Mutating a minibinder against a Burkholderiaceae phage tail assembly protein

The binder covers a mostly helical surface on a phage tail assembly protein from Burkholderiaceae. This surface combines a hydrophobic patch, rich in methionine and valine, with several acidic side chains and neighbouring loops. The 76-residue starting design lays two helices across it, helix 1 mainly on the hydrophobic residues and helix 2 along the acidic ones. Every structure and outcome here is computed rather than measured.

Target sequence: MAALANIKVTLSEPIKLKGGGELTELVMARPKARHLRTMEMTAKPSMGMILDLAAELAGLTPEEIDDLEAADAMEVVTELGPFLVKDDGTKPLPSSPTPSTSPQTPSGT

Starting binder sequence: NNPSPADVALVGYVAIIVEGLVSLIKKDPKHRRLRRNARKTGAFIRELLRDEKMADANKAELRRLLRMAEAVLAAN

Predicted starting complex, target first:
Amino acid sequence: MAALANIKVTLSEPIKLKGGGELTELVMARPKARHLRTMEMTAKPSMGMILDLAAELAGLTPEEIDDLEAADAMEVVTELGPFLVKDDGTKPLPSSPTPSTSPQTPSGT
Amino acid sequence: NNPSPADVALVGYVAIIVEGLVSLIKKDPKHRRLRRNARKTGAFIRELLRDEKMADANKAELRRLLRMAEAVLAAN
């Protein structure tokens, strides 16, 4: 859906999928309210919690996400961060800007 | 200022990113993707610091994290 852009990360090292084949691009759905609640339950999320969230959003198993090369893992957590702050109106840019003065709706309203 | 739980968690998240990137960049200082992500994170911190709703304690921590990211990028 164009209105709810997924979060895409190109992997420098492919990871193997449980069903066979390899993944070269991690595609995460945008976080939902339950994911924000999980963040709110802890003052300092762990790397493991963040990667588990990324796996859920990407439809991957923990074993699959755990095969990420370290730099790829850091890119995933870097790209995911802006979407965990406010789900209202935030658009994915290389580093998400603050929310605009009005919600960004899809063109063609 | 009344810090929200979401803002506290966000600052903790940013700390995880900065500390992880700094650690990896120190081991491989010319790694282009790590350095790009450190620059992206710095830009994100700067945008957060422009948000007047952020509590002062959270802003202080964000400034500290920004300095860490900038230092590792400059040390090359």
């Amino acid at each position: 859906m164009a209105a709810l852009a997924n979060i895409k990360v190109t992997l420098s090292e492919p990871i193997k999928l449980k069903g066979g084949g390899e993944l070269t691009e991690l595609v995460m759905a945008r976080p939902k309210a339950r994911h924000l609640r999980t963040m709110e339950m802890t003052a300092k999320p762990s790397m493991g919690m963040i990667l588990d969230l990324a796996a859920e959003l990407a439809g991957l198993t923990p074993e699959e996400i755990d095969d990420l090369e370290a730099a790829d893992a850091m890119e995933v957590v870097t790209e995911l961060g802006p979407f965990l702050v406010k789900d209202d109106g935030t658009k994915p840019l290389p580093s998400s800007p603050t929310p605009s003065t009005s919600p960004q709706t899809p063109s063609g309203t | 200022n009344n810090p929200s739980p979401a803002d506290v968690a966000l600052v903790g998240y940013v700390a995880i990113i900065v500390e992880g990137l700094v650690s990896l960049i120190k081991k491989d200082p010319k790694h282009r993707r790590l350095r790009r992500n450190a620059r992206k994170t710095g830009a994100f911190i700067r945008e957060l610091l422009r948000d007047e709703k952020m509590a002062d304690a959270n802003k202080a921590e964000l400034r500290r994290l920004l300095r860490m990211a900038e230092a590792v990028l400059a040390a090359n």

Each step makes one or more mutations in the reference, meaning the best binder so far, and compares the result with it. The starting design is the first reference.

1. Q: Binder R33, on helix 2, forms salt bridges with target D72 and E75 and a hydrogen bond to the backbone of target T10. What does R33→L do? A: The modelled interaction stays about the same, so the reference stands. Leucine gives up the polar contacts and rests against target A71, which may offset the loss.

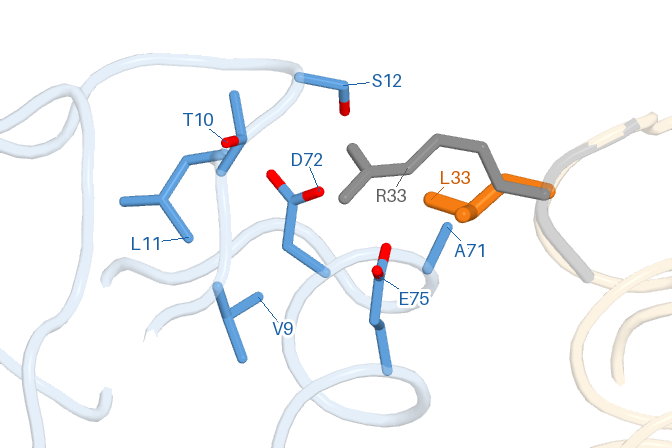
R33→L near target T10, A71, D72 and E75, with the old side chain gray, the new one orange and target residues blue. Each close-up shows one of several predicted models, with close polar atoms joined by dashes; the text goes by what most predictions agree on, which may be fewer bonds.

2. Q: Binder L21, on helix 1, lies against target M74, while R33 holds target T10, D72 and E75. How does L21→M + R33→H fare? A: It comes out far behind in the prediction and is dropped. Methionine still meets M74, but histidine only grazes E75, and binder N37 loses target T78. Since leucine is tolerated at 33, the missing salt bridges alone seem an insufficient explanation, and neither mutation can be singled out.

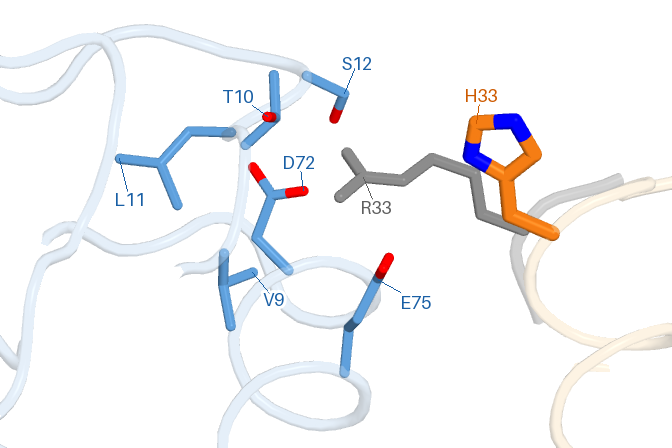
R33→H near target T10, S12, D72 and E75.

3. Q: Binder P5, early in helix 1, just brushes target E40. Does P5→H matter? A: Predicted binding is essentially unchanged, and proline stays. Histidine makes the same marginal contact, suggesting that this position contributes little.

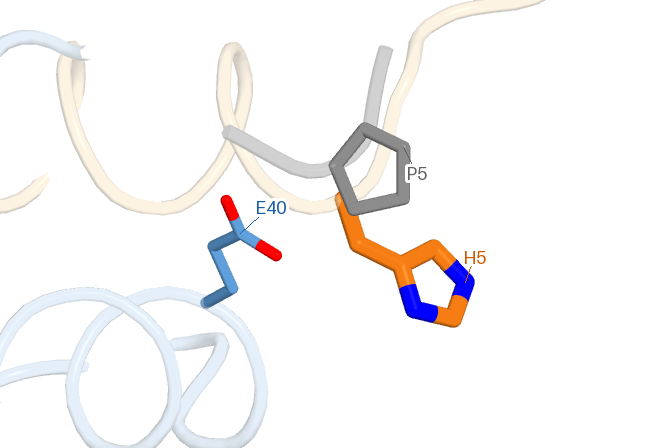
P5→H beside target E40.

4. Q: Binder I16, on helix 1, sits against target M47 and I50, and binder L34, on helix 2, against target A71. What follows from I16→V + L34→R? A: The modelled interaction gets much weaker, and the pair is discarded. Valine keeps both partners and adds target S46, whereas arginine finds no stable contact. Placing a long, charged side chain at a nonpolar contact is the likelier cause, though it is not tested alone.

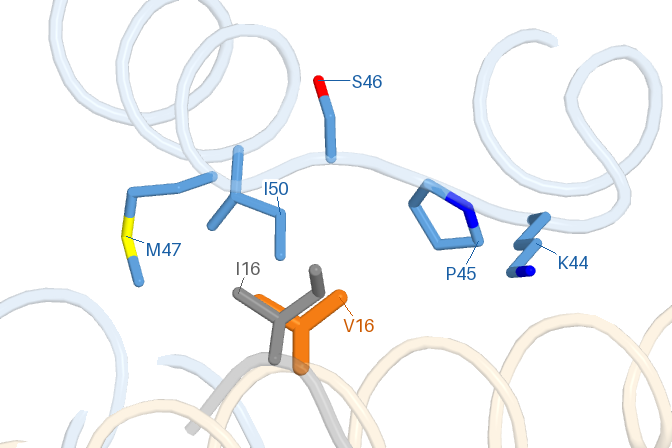
I16→V among target S46, M47 and I50.

5. Q: Binder L10, on helix 1, touches target V85, and binder F44, on helix 2, covers target P82. Where does L10→Y + F44→V land? A: It comes out level in the prediction and is not kept. Tyrosine still meets V85, while the short valine loses steady contact. Binder N37 gains hydrogen bonds to target T78 and the M74 backbone, but binder R33 and N37 both lose contacts with target E75. Gains and losses may cancel.

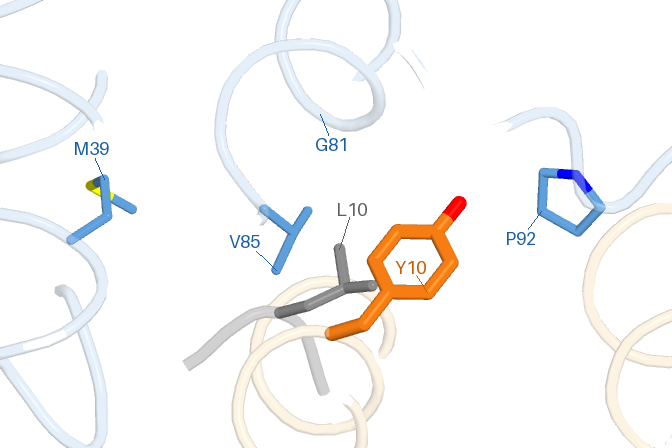
L10→Y near target M39, G81, V85 and P92.

6. Q: Binder K40, on helix 2, forms a salt bridge with target E79. What is the effect of K40→L? A: It is predicted to diminish binding sharply, so lysine stays. Leucine only skims target P94, and binder N37 slips off target E75. In this pose, the acidic E79 probably needs a positive partner, which leucine cannot supply.

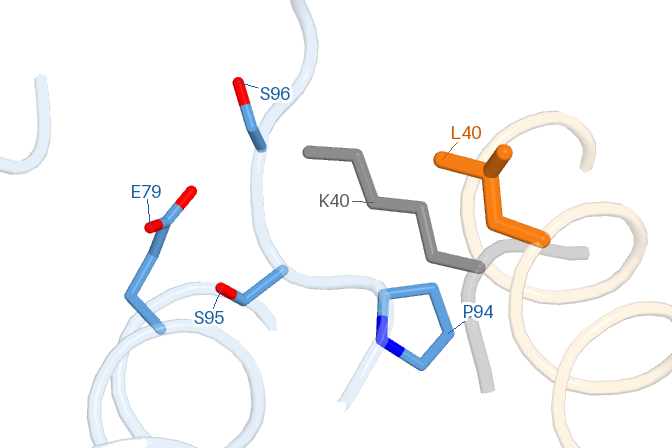
K40→L near target E79 and P94.

7. Q: Binder F44 rests its ring on target P82. How does F44→L compare? A: It underperforms in silico and is set aside. Leucine makes no lasting target contact, plausibly because it lacks the reach and flat face that suit a proline. Valine also loses this contact in step 5, where the accompanying mutation and new hydrogen bonds may compensate.

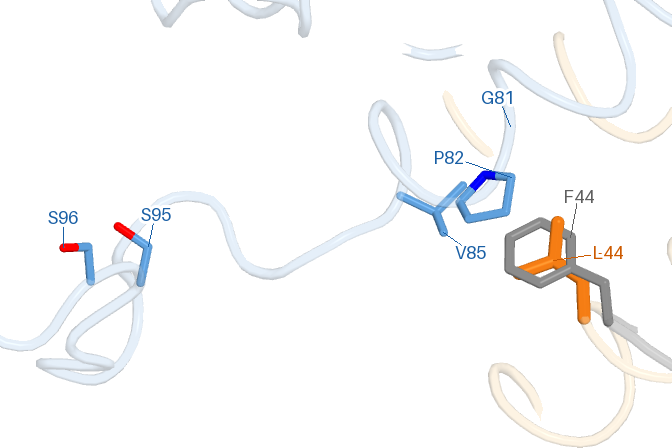
F44→L near target G81, P82 and V85.

8. Q: Binder I16 contacts target M47 and I50, and binder N37, on helix 2, contacts target E75 and T78. What about I16→V + N37→Y? A: The pair roughly matches the reference in silico and is not adopted. The binder shifts, with valine on target P45 and M47 and tyrosine hydrogen-bonded to E75. Binder H31 and R33 gain polar contacts with target E69, while links to target V85, T10 and E79 disappear. The new pose appears to trade one set of contacts for another of similar worth.

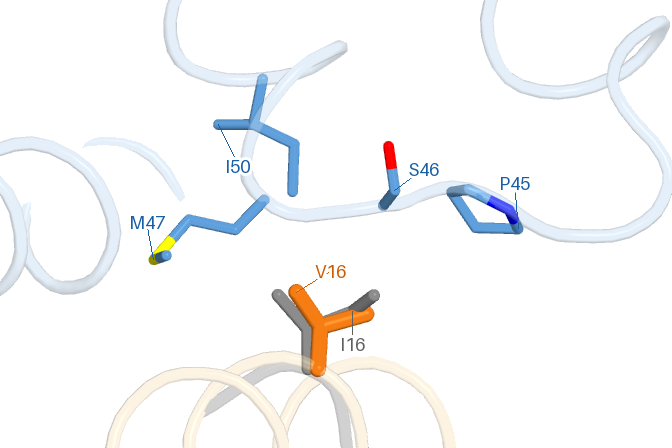
I16→V near target P45, M47 and I50, with the old binder laid onto the new pose.

9. Q: Binder R33 engages target T10, D72 and E75, while binder E47, further along helix 2, has no steady partner. What does R33→K + E47→Y bring? A: It comes out ahead in the prediction and becomes the reference. Lysine keeps arginine's polar contacts, adds a hydrogen bond to target S12, and lies along target A71 and E75. Tyrosine reaches target P92. A closer fit for the positive charge and a new ring contact could each help, and their shares cannot be separated.

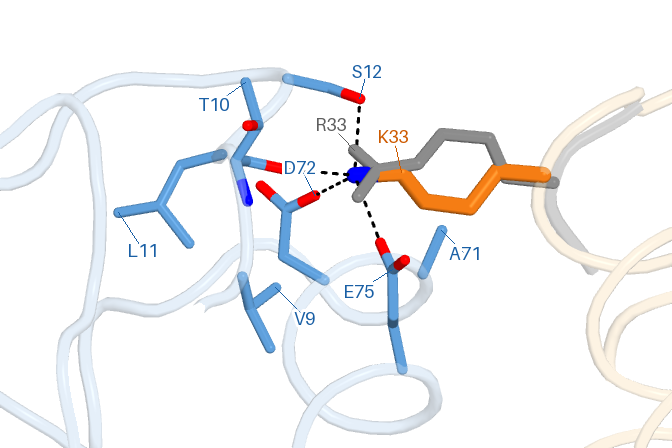
R33→K among target T10, S12, A71, D72 and E75.

10. Q: In this reference, binder I16 nestles against target P45, S46, M47 and I50. What happens with I16→T? A: The modelled interaction gets stronger, and the mutation is carried forward. Threonine stays against S46, M47 and I50 and forms a hydrogen bond to the P45 backbone. Branched like isoleucine but bearing a hydroxyl, it seems suited to this border between loop and hydrophobic patch. Binder V8 also gains target A43, binder E19 forms a salt bridge with target K44, and binder Y13 gains packing with target P45 while losing it with V77.

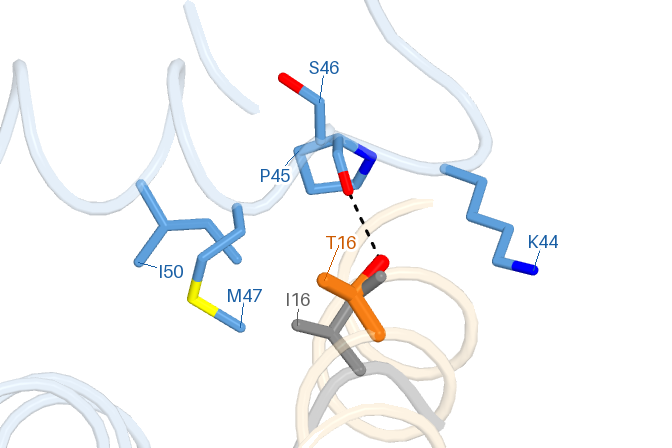
I16→T among target P45, S46, M47 and I50.

11. Q: Next door on helix 1, binder I17 leans on target V77. How does I17→T turn out? A: It outperforms the reference in silico and replaces it. Threonine still touches V77, and binder Y13 regains its packing there. The smaller side chain may give the tyrosine room to settle, since no new hydrogen bond to the target explains the gain.

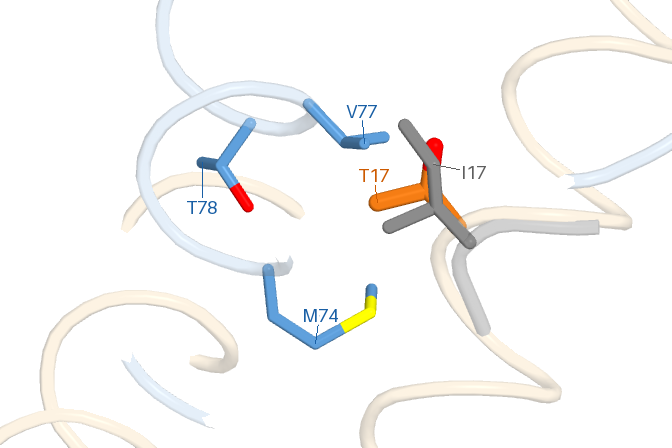
I17→T near target M74, V77 and T78.

12. Q: Binder V8, on helix 1, meets target A43, and binder H31, in a loop, grazes target A71. What comes of V8→W + H31→W? A: The pair is predicted to diminish binding and is dropped. W31 settles against target E69 and A71, but W8 scarcely meets A43. Tryptophan may be too bulky at position 8, although either mutation could be responsible.

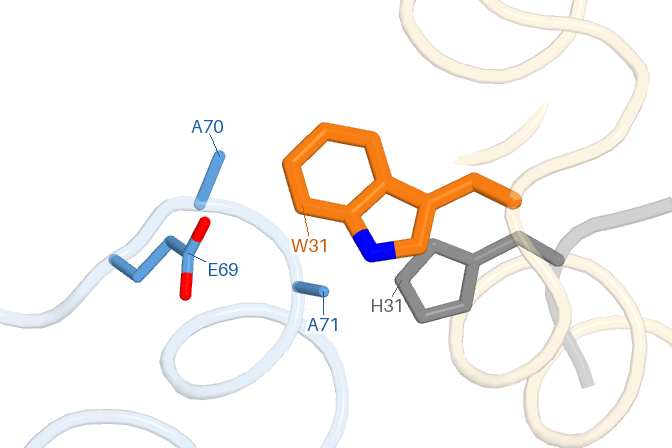
H31→W beside target E69, A70 and A71.

13. Q: Binder L10 contacts target V85, and binder H31 lightly brushes target A71. Does L10→I + H31→N shift the balance? A: The prediction is about even, leaving the reference in place. Isoleucine touches target L84 as well as V85, asparagine remains peripheral, and binder A6 picks up target K86. These extra contacts apparently add little.

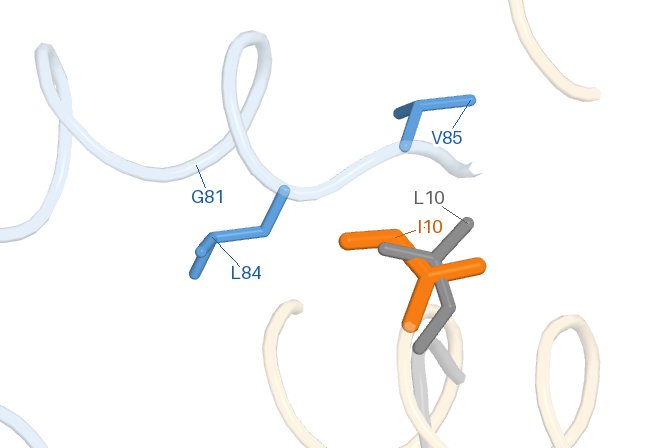
L10→I near target G81, L84 and V85.

14. Q: Binder L24, on helix 1, covers target A70 and M74, and binder Y47 now lies on target L93 and P94. What does L24→M + Y47→F change? A: The modelled interaction holds steady, and neither mutation is kept. Methionine retains both partners, while phenylalanine retains only P94. Similar hydrophobic side chains seem acceptable here, and the tyrosine hydroxyl looks dispensable.

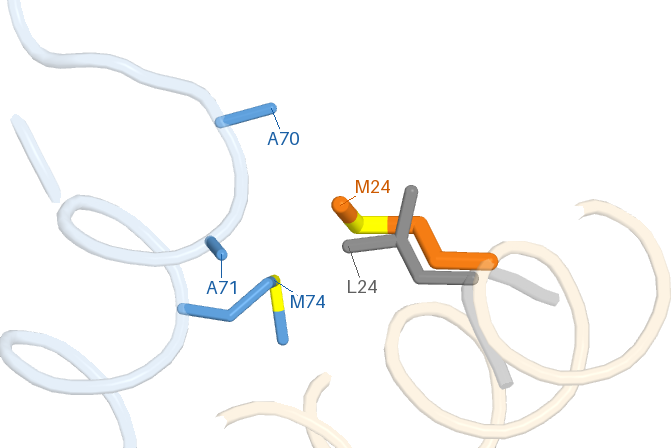
L24→M near target A70, A71 and M74.

15. Q: Binder D51 sits in a loop without a stable target contact. How does D51→Q perform? A: It ties with the reference in silico, so aspartate remains. Glutamine finds no partner either, which probably explains the indifference, although binder A6 again meets target K86.

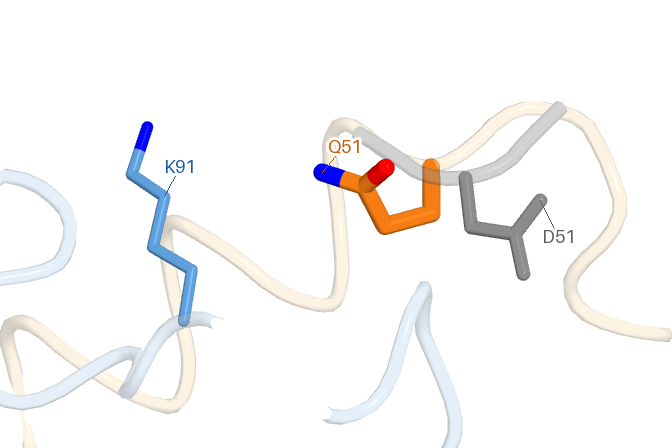
D51→Q near target K91.

16. Q: Binder L10 rests on target V85, while binder R39, on helix 2, has no regular partner on the target. What results from L10→I + R39→D? A: Predicted binding is much the same, and the reference stands. Isoleucine again spans target L84 and V85, and aspartate makes no steady contact. The charge reversal is likely tolerated because position 39 lies outside the interface.

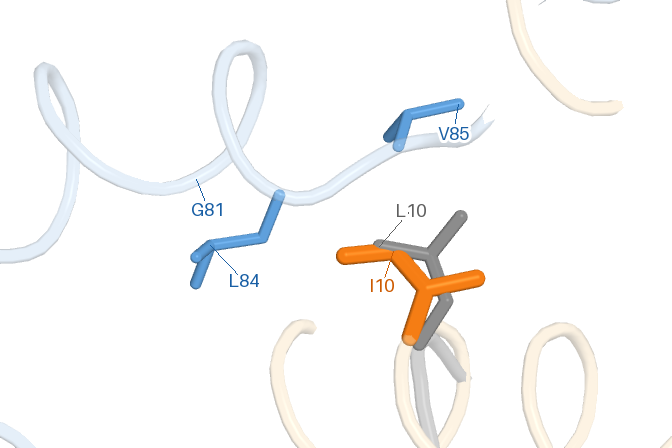
L10→I beside target G81, L84 and V85.

17. Q: Binder D51 still has no steady hold on the target from its loop. What does D51→E do? A: It comes out neither ahead nor behind in the prediction and is not retained. The longer glutamate reaches target P92, and binder E52 forms a salt bridge with target K91. Such contacts with a loop may be too exposed or mobile to count for much.

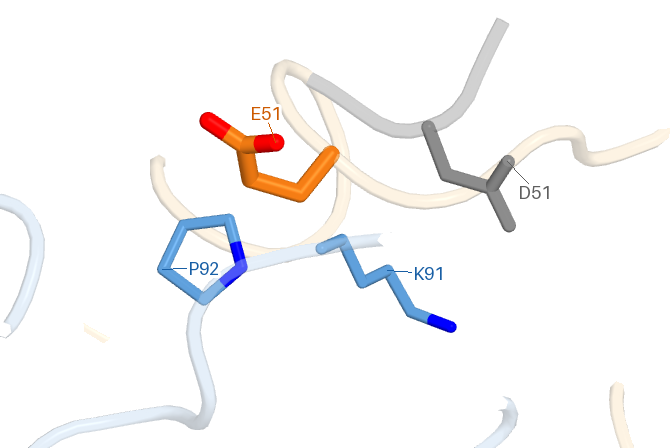
D51→E near target K91 and P92.

The best design overall is the reference from step 11, carrying I16→T + I17→T + R33→K + E47→Y. It comes out far ahead of the start in the prediction, and its interface is modelled with confidence.

Final binder sequence: NNPSPADVALVGYVATTVEGLVSLIKKDPKHRKLRRNARKTGAFIRYLLRDEKMADANKAELRRLLRMAEAVLAAN

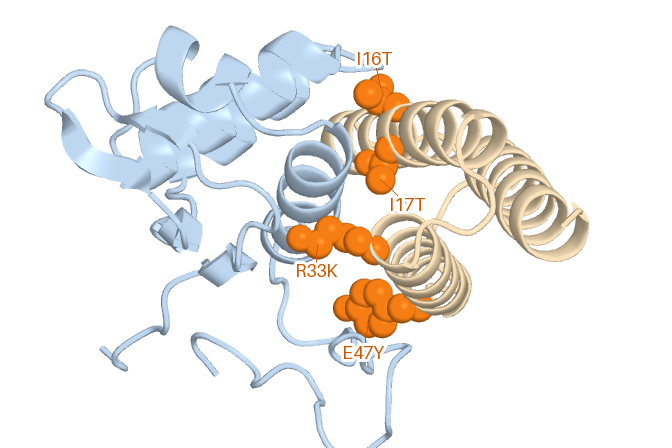
The whole final complex, with the target pale blue, the binder pale orange and side chains that differ from the start as orange spheres.

On binder helix 1, the predictions favor hydrophobic packing mixed with small polar side chains. Binder Y13, never varied here, spans target M39, P45, I50, V77, G81 and L84, while binder L10, L21 and L24 cover target V85, M74 and A70. Threonine is preferred to isoleucine at 16, where it bonds to the target P45 backbone, and at 17, beside target V77. Binder E19 supplies a negative partner for target K44.

On helix 2, they favor positive charges facing the acidic stretch: binder K33 with target D72 and E75, binder R36 with target E75, and binder K40 with target E79. Leucine at 34 suits target A71 and M74, and aromatic rings at 44 and 47 suit target P82 and P94, though the predicted gain from K33 and Y47 is seen only as a pair.

The clearest thing to avoid is leucine at 40 or 44. The combinations L21→M + R33→H, I16→V + L34→R and V8→W + H31→W are also predicted to diminish binding, while the changes tried at binder positions 5, 39 and 51 make little difference.